Designing a minibinder against phosphoglycolate phosphatase

The target, phosphoglycolate phosphatase from Holophagaceae, poses a mixed chemical problem. Leucine, valine and proline share the site with charged side chains, and while burying nonpolar surface is usually favorable, stripping water from a charge is costly.

Target sequence: MKLVIWDFDGTLADTRPIIEAGMDHALGRLGLPPEVREEWLKYVGLPVEEGIRQTFGPLGLTVEEVLPVYRTFKHSEHEHLITGFDGMTELLAELHRRGVRQAVASSKRSEPLRRQIAALEWTTYFDPVISPDEVSRPKPDPESIHVILAALGAAPEDTVMVGDTPFDLEMAQRAGVKGVAVGHGFYGQRDLHAFSPMAYAPDVAALRDVLLAWSGA

Starting binder, 93 residues: MTLWEVVREEARALIRAFERELEQGMAGNPEMRELHRRARRVFRRAERAHRRGDAEGLARARQELKRVNAKRFVQIFLAEAAQSGSSASDDDY

Modelled complex:
Amino acid sequence: MKLVIWDFDGTLADTRPIIEAGMDHALGRLGLPPEVREEWLKYVGLPVEEGIRQTFGPLGLTVEEVLPVYRTFKHSEHEHLITGFDGMTELLAELHRRGVRQAVASSKRSEPLRRQIAALEWTTYFDPVISPDEVSRPKPDPESIHVILAALGAAPEDTVMVGDTPFDLEMAQRAGVKGVAVGHGFYGQRDLHAFSPMAYAPDVAALRDVLLAWSGA
Amino acid sequence: MTLWEVVREEARALIRAFERELEQGMAGNPEMRELHRRARRVFRRAERAHRRGDAEGLARARQELKRVNAKRFVQIFLAEAAQSGSSASDDDY
Repeated sequence: MKLVIWDFDGTLADTRPIIEAGMDHALGRLGLPPEVREEWLKYVGLPVEEGIRQTFGPLGLTVEEVLPVYRTFKHSEHEHLITGFDGMTELLAELHRRGVRQAVASSKRSEPLRRQIAALEWTTYFDPVISPDEVSRPKPDPESIHVILAALGAAPEDTVMVGDTPFDLEMAQRAGVKGVAVGHGFYGQRDLHAFSPMAYAPDVAALRDVLLAWSGA
Repeated sequence: MTLWEVVREEARALIRAFERELEQGMAGNPEMRELHRRARRVFRRAERAHRRGDAEGLARARQELKRVNAKRFVQIFLAEAAQSGSSASDDDY
């Protein structure tokens, strides 16, 4: 039985608008130009403190100076900005019809993750849904994948991890699970190649082709 | 408008903003006082760079003024946050 483990942000759901809104809020409060957002976006997928350190350190601003400003943007009040990527619902449904099991491994906290899955009407496709609340070690540590494999009795060789960040692909590699990299999220092919994904899908249509071929083999 | 004219206007506006904020209750904030002093030092450096025809020095002074301005906003925001308490349980992305 084949298993697909999904990242959520930047993979299943287009969360760039809400992430950019939070970034733009902080930059506006600091009087910094929108070009700083483009640099900050390169660090999506890391802990927020590290992304801030990488982005703002060269500007002479510390995590202690920026993080409180950033945290005044209440992401929970802007969840209407979150949509599924075009074609993703159809892909999830097709994999379900084919008997492919599907799980989520995300760095998003459990309550908002489950709420957003439900808002997208995707609840029936995923079991289990693993957030940082259910593990001790975050991505790129393989713990989330190990928890999912154990819960389902799934073999690593029958499993792929689909993600848009280097942290997803490193997690897969360290778990002995093949990675499928997607290009419609936050990171480009060059950033993702280092972790030897079995395939790179530049968009959802290409991802569909990869997963249907893999699952039917 | 020349680079010098842009820097001069930006520096003057920044220095005036500090003066207003210090007068309006931030005089007791040592970081704000130090940032104000730094803005004035950088502006004097920009004046010297302009007189020498040092375009790189002038550009560096402008970038330093932008950093001082960002730190000014940090101090204003931290003061506001201390009065109102901080926001909640947002995701970390």

All structures and effects on binding described here are computed, not measured. Each trial mutates the binder and is compared with the parent sequence, the best design so far.

Problem 1. Would F73L/F77W/S89Q/D90I bind better or worse than the parent sequence?

Solution. Worse, by prediction, so the parent sequence stays. In helix 3, one phenylalanine shrinks and another grows, while the C-terminal tail loses a charge. Neither design docks reliably, so contacts cannot explain the result.

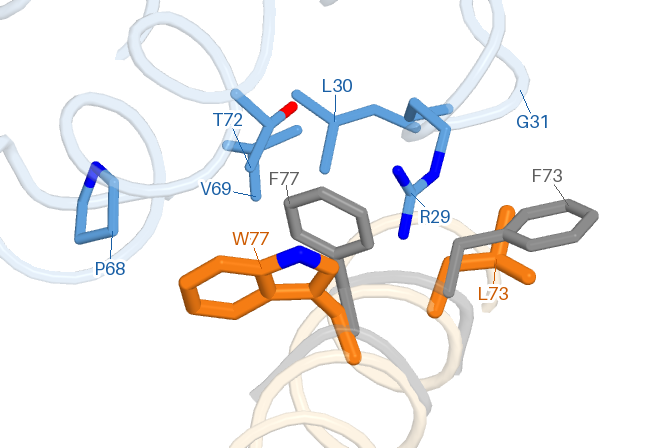
F77W and F73L near target R29, L30, P68 and V69, with old side chains gray, new ones orange and target residues blue. Each close-up shows one of several predicted models, with close polar atoms joined by dashes; the text follows the consensus of the predictions, so the two can differ.

Problem 2. Predict the consequence of K71Q/D92S for target engagement.

Solution. Weaker engagement is expected, and the pair is dropped. Neutral polar groups replace a positive charge in helix 3 and a negative one in the tail, with no dependable placement before or after.

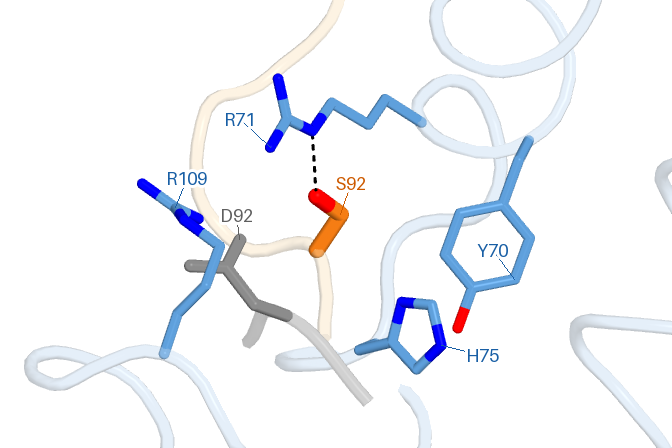
D92S near target Y70, R71, H75 and R109, with the old binder overlaid on the new pose.

Problem 3. N69D/F73D/F77W/S87D would impair recognition of the target. True?

Solution. True, as modelled, and none is kept. Helix 3 gains carboxylates and a bulky indole, and the tail becomes more acidic, but where the binder sits remains uncertain.

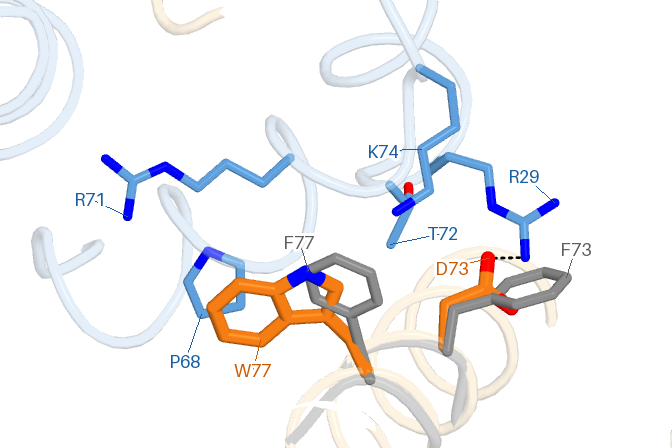
F77W and F73D near target R29, P68, R71 and T72, with the old binder overlaid on the new pose.

Problem 4. How does R67K/N69Y affect recognition?

Solution. Predicted recognition suffers, so both are discarded. Helix 3 keeps a positive charge at 67 and gains an aromatic ring at 69. Docking is too uncertain to show why this hurts.

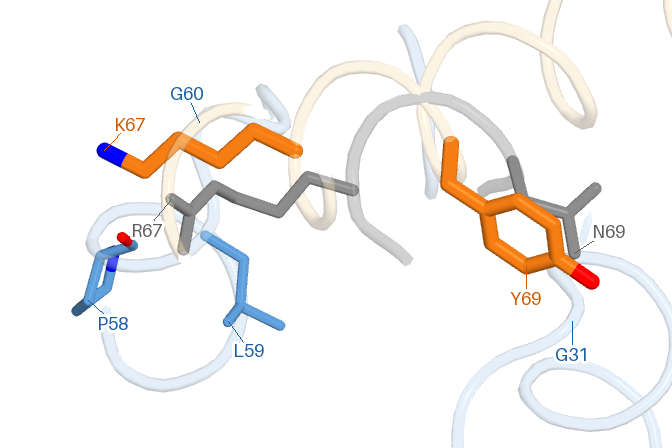
R67K and N69Y near target G31, P58, L59 and G60.

Problem 5. Would L78A/D90H bind better or worse than the parent sequence?

Solution. Neither; predicted binding is about the same, and the parent sequence stays. Trimming a helix 3 leucine and replacing a tail aspartate leave the binding mode unresolved.

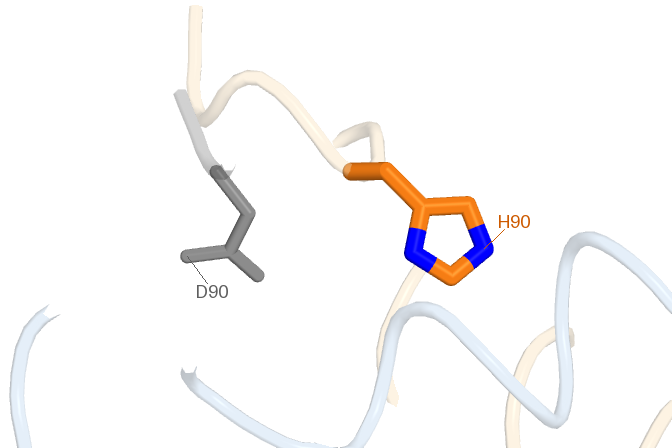
D90H, with the old binder overlaid on the new pose and no target residue near enough to draw.

Problem 6. Predict what F73G/D90E does to engagement.

Solution. It is expected to weaken, and the pair is dropped. Glycine removes a ring and tends to destabilize helices, while glutamate lengthens the tail's acidic side chain. No trustworthy contacts tell which matters.

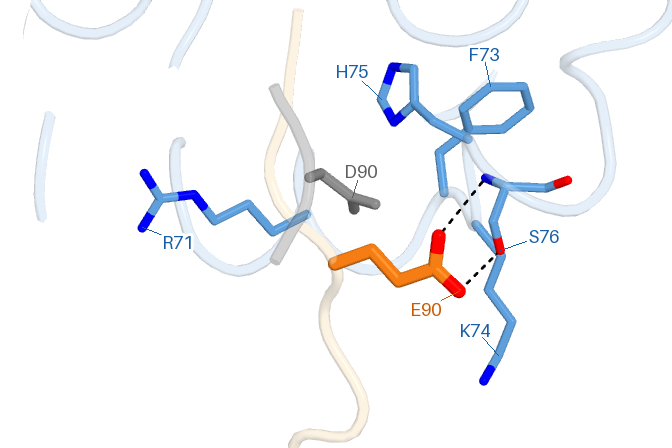
D90E near target R71, K74, H75 and S76.

Problem 7. R67L/F77L would impair recognition. True?

Solution. Not true; predicted recognition improves, and both enter the parent sequence. The binder now docks in a defined way, with its L67 against target G60 and L61 and its L77 against target P68, V69 and T72. Leucine plausibly suits these largely nonpolar patches better than a charged arginine or a broad ring, though neither mutation is tested alone.

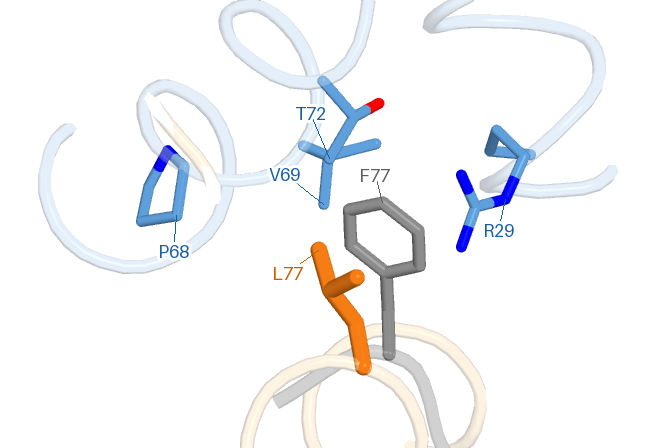
F77L near target R29, P68, V69 and T72.

Problem 8. What is the effect of V74N/D90L on recognition?

Solution. It suffers greatly in the prediction, so neither is kept. Binder V74 in the parent sequence rests on target E65, and binder D90 forms a salt bridge with target K74. The variant has no reliable placement. Leucine cannot pair with a charge, and asparagine is a polar, poor helix former, so either could contribute.

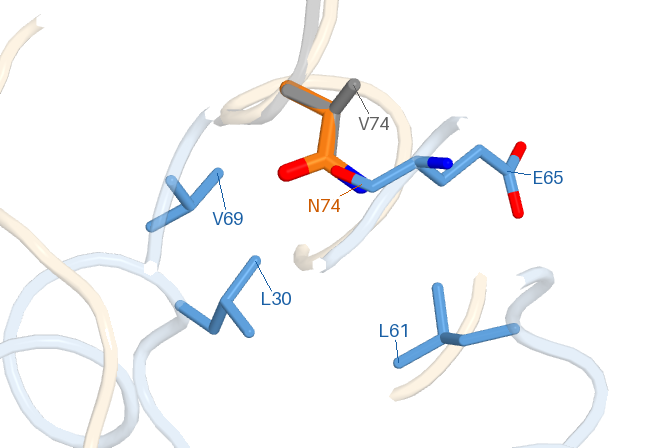
V74N near target L30, L61, E65 and V69, with the variant overlaid on the earlier pose.

Problem 9. Would V74L/D92S bind better or worse than the parent sequence?

Solution. Far worse, as computed, and both are discarded. Beforehand, binder V74 meets target E65, while binder D92 lies against target R109 and P112, close to the like charge of E111. Serine removes that possible repulsion, yet defined docking is lost. Leucine may crowd the helix contact, or the tail may need its charge.

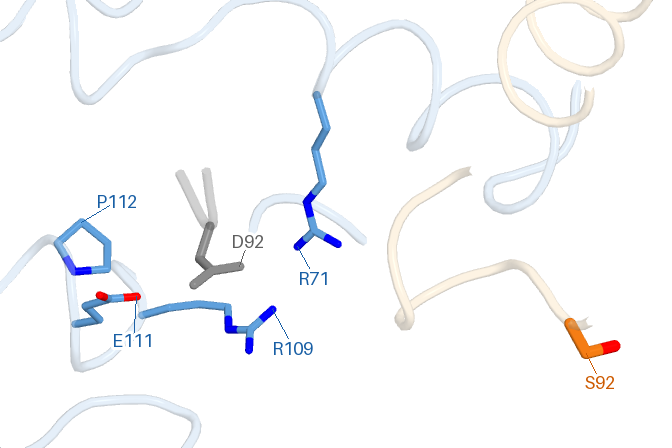
D92S near target R71, R109, E111 and P112, with the variant overlaid on the earlier pose.

Problem 10. Predict the consequence of L67M/K71M/D91N/Y93E for engagement.

Solution. Much weaker engagement is expected, and the parent sequence stays. There, binder L67 covers target G60 and L61, and binder K71 hydrogen-bonds to the target's G60 backbone and pairs with its E65. Binder D91 hydrogen-bonds to the backbone of target H75 and S76, and binder Y93 to target D9 and K108. The variant cannot be placed with confidence. Methionine lacks lysine's polar bonds and glutamate lacks tyrosine's ring, so both helix and tail may suffer.

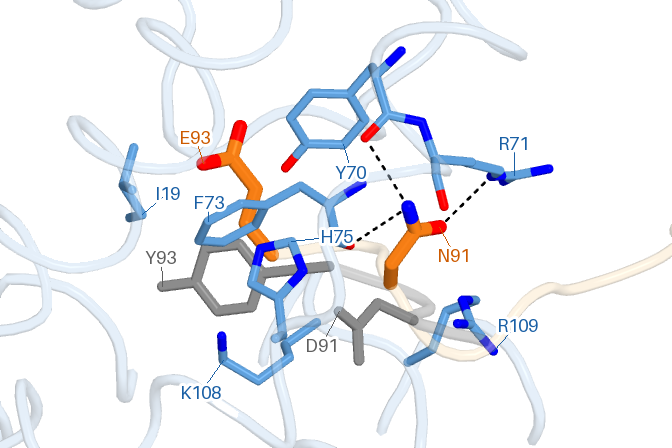
Y93E and D91N near target I19, H75, K108 and R109.

Problem 11. K66Y/F73Q would impair recognition. True?

Solution. Not true; predicted recognition improves greatly, and both are carried forward. Binder K66 has no lasting partner, whereas Y66 lies against target P33, a common pairing of ring and proline. Binder Q73 keeps the phenylalanine's contacts with target R29 and L30, and its amide may better suit the arginine. Binder D92 also leaves the vicinity of target E111. The credit cannot be divided.

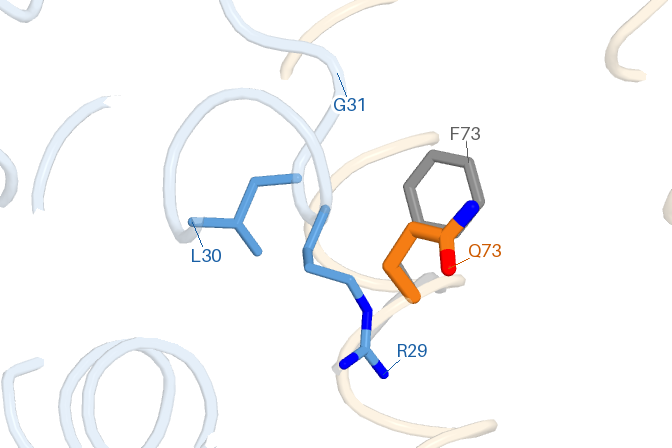
F73Q near target R29, L30 and G31.

Problem 12. How does Y66W/A70V affect recognition?

Solution. Modelled recognition suffers, and the pair is dropped. The binder's ring at 66 shifts from target P33 to L32, while binder V70 meets target L30 and L61 as alanine does. Binder Q73 loses target R29, and binder L77 trades target P68 and T72 for R29. The added bulk may displace helix 3, outweighing new contacts by binder L78 and D91.

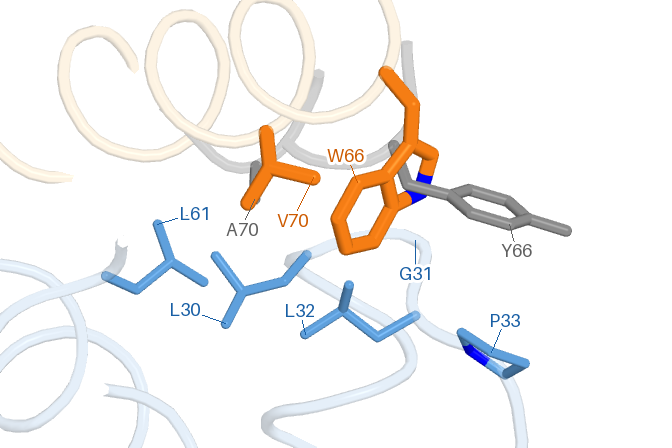
A70V and Y66W near target L30, L32, P33 and L61.

Problem 13. Would Y66W/L67H/N69T/K71L bind better or worse than the parent sequence?

Solution. Far worse, by prediction, and none is kept. Docking becomes uncertain. Leucine at binder 71 cannot reproduce lysine's bonds to target G60 and E65, and histidine at 67 brings polarity where leucine meets target L61. These are plausible causes, though the mutations at 66, by target P33, and at the peripheral 69 may contribute.

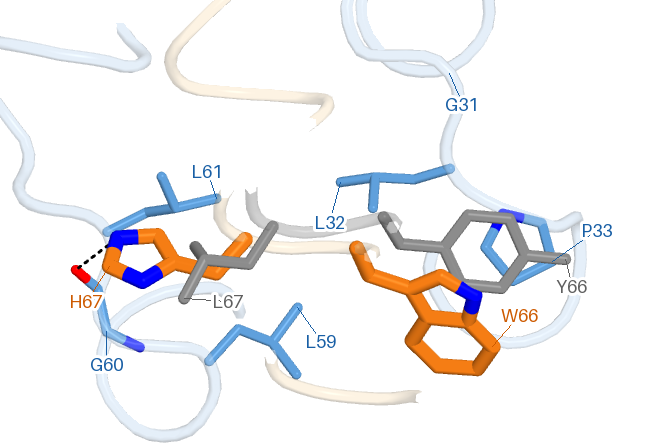
L67H and Y66W near target L32, P33, G60 and L61.

Problem 14. Predict what N69V/D90R does to engagement.

Solution. It is expected to weaken sharply, so both are discarded. Binder 69 only grazes target L30 and G31 in either form. Binder D90 brushes target E111, whereas R90 makes a backbone hydrogen bond with target R109 and brings their positive charges close. Repulsion may outweigh both that bond and a new one from binder D91 to target S76.

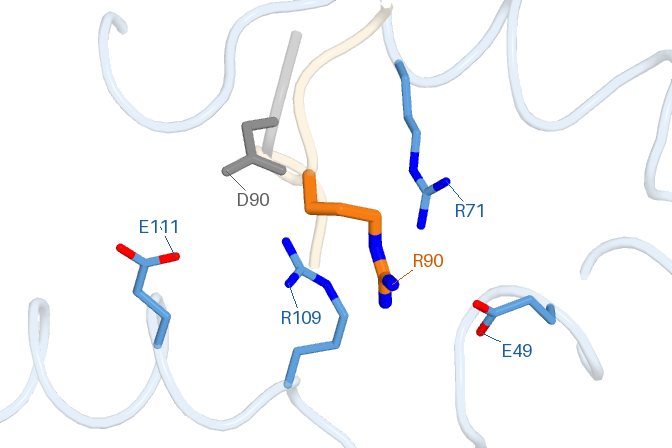
D90R near target E49, R71, R109 and E111.

Problem 15. Q73D/D91F would impair recognition. True?

Solution. True, and severely in the prediction, so the parent sequence stays. Its Q73 rests on target R29 and L30, and its D91 hydrogen-bonds to the backbone of target H75 and S76. The variant has no settled position. Phenylalanine's side chain cannot make those bonds, and aspartate at 73 may be too short to pack well, despite the nearby arginine.

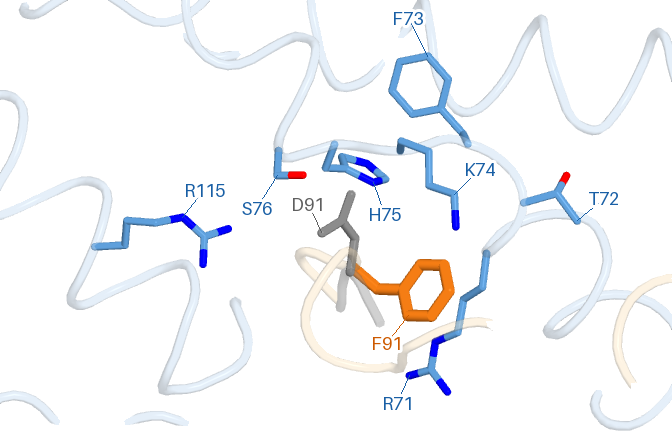
D91F near target K74, H75, S76 and R115.

Problem 16. What is the effect of V42A/Y66L/I76L/A88V on recognition?

Solution. Predicted recognition improves, and all four are kept. In the tail, binder A88 only skims target R71, while V88 packs against it, a possible source of the gain. Binder L66 has just light contact with target G31, L32 and P33, so the tyrosine ring appears dispensable. Binder positions 42, in helix 2, and 76 have no persistent target partner before or after, so any effect is presumably indirect.

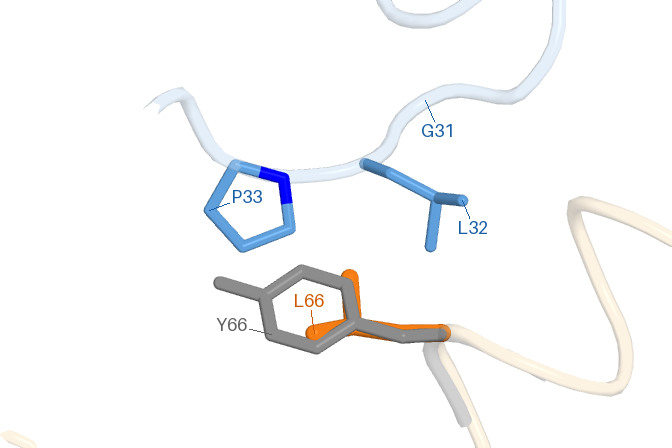
Y66L near target G31, L32 and P33.

Problem 17. Would K71G/Q73R bind better or worse than the parent sequence?

Solution. Far worse, as computed, and neither is kept. Reliable docking disappears. Glycine removes the binder lysine that engages target G60, L61 and E65 and may loosen the helix, while arginine at 73 could repel target R29, which the glutamine touches.

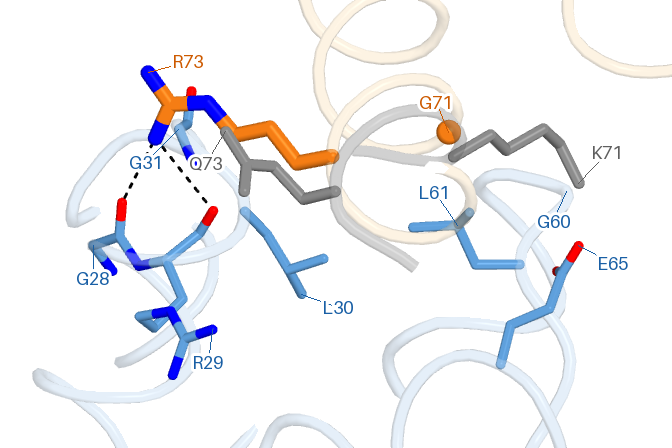
Q73R and K71G near target R29, L30, G60, L61 and E65.

The best design comes from trial 16. It carries V42A/K66L/R67L/F73Q/I76L/F77L/A88V, has a confidently modelled interface and is predicted to bind far better than the start.

Final sequence: MTLWEVVREEARALIRAFERELEQGMAGNPEMRELHRRARRAFRRAERAHRRGDAEGLARARQELLLVNAKRQVQLLLAEAAQSGSSVSDDDY

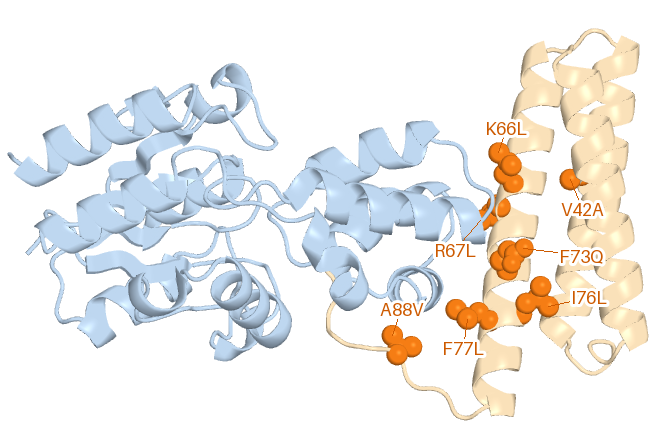
The final complex, with the target pale blue, the binder pale orange and side chains that differ from the start as orange spheres.

The predictions favor a binder whose helix 3 presents modestly sized nonpolar side chains: L67 on target G60 and L61, A70 on target L30 and L61, V74 on target E65, and L77 on target P68, V69 and T72. They also favor lysine at 71, bonding to target G60 and E65, and neutral glutamine at 73 beside target R29 and L30.

In the tail, they favor acidic side chains facing the target's arginines. In the final model, binder D90 pairs with target R71 and R109, binder D91 with target R115 while hydrogen-bonding to S76, and binder D92 with target R71. Binder V88 and Y93 add packing on target R71 and K108, respectively.

The mutations to avoid appear to be those that replace binder K71 or V74, add bulk at 66 and 70 together, put a charge at 73, or remove or reverse the tail's negative charges. Every trial combines mutations, so each preference at a single position remains an inference.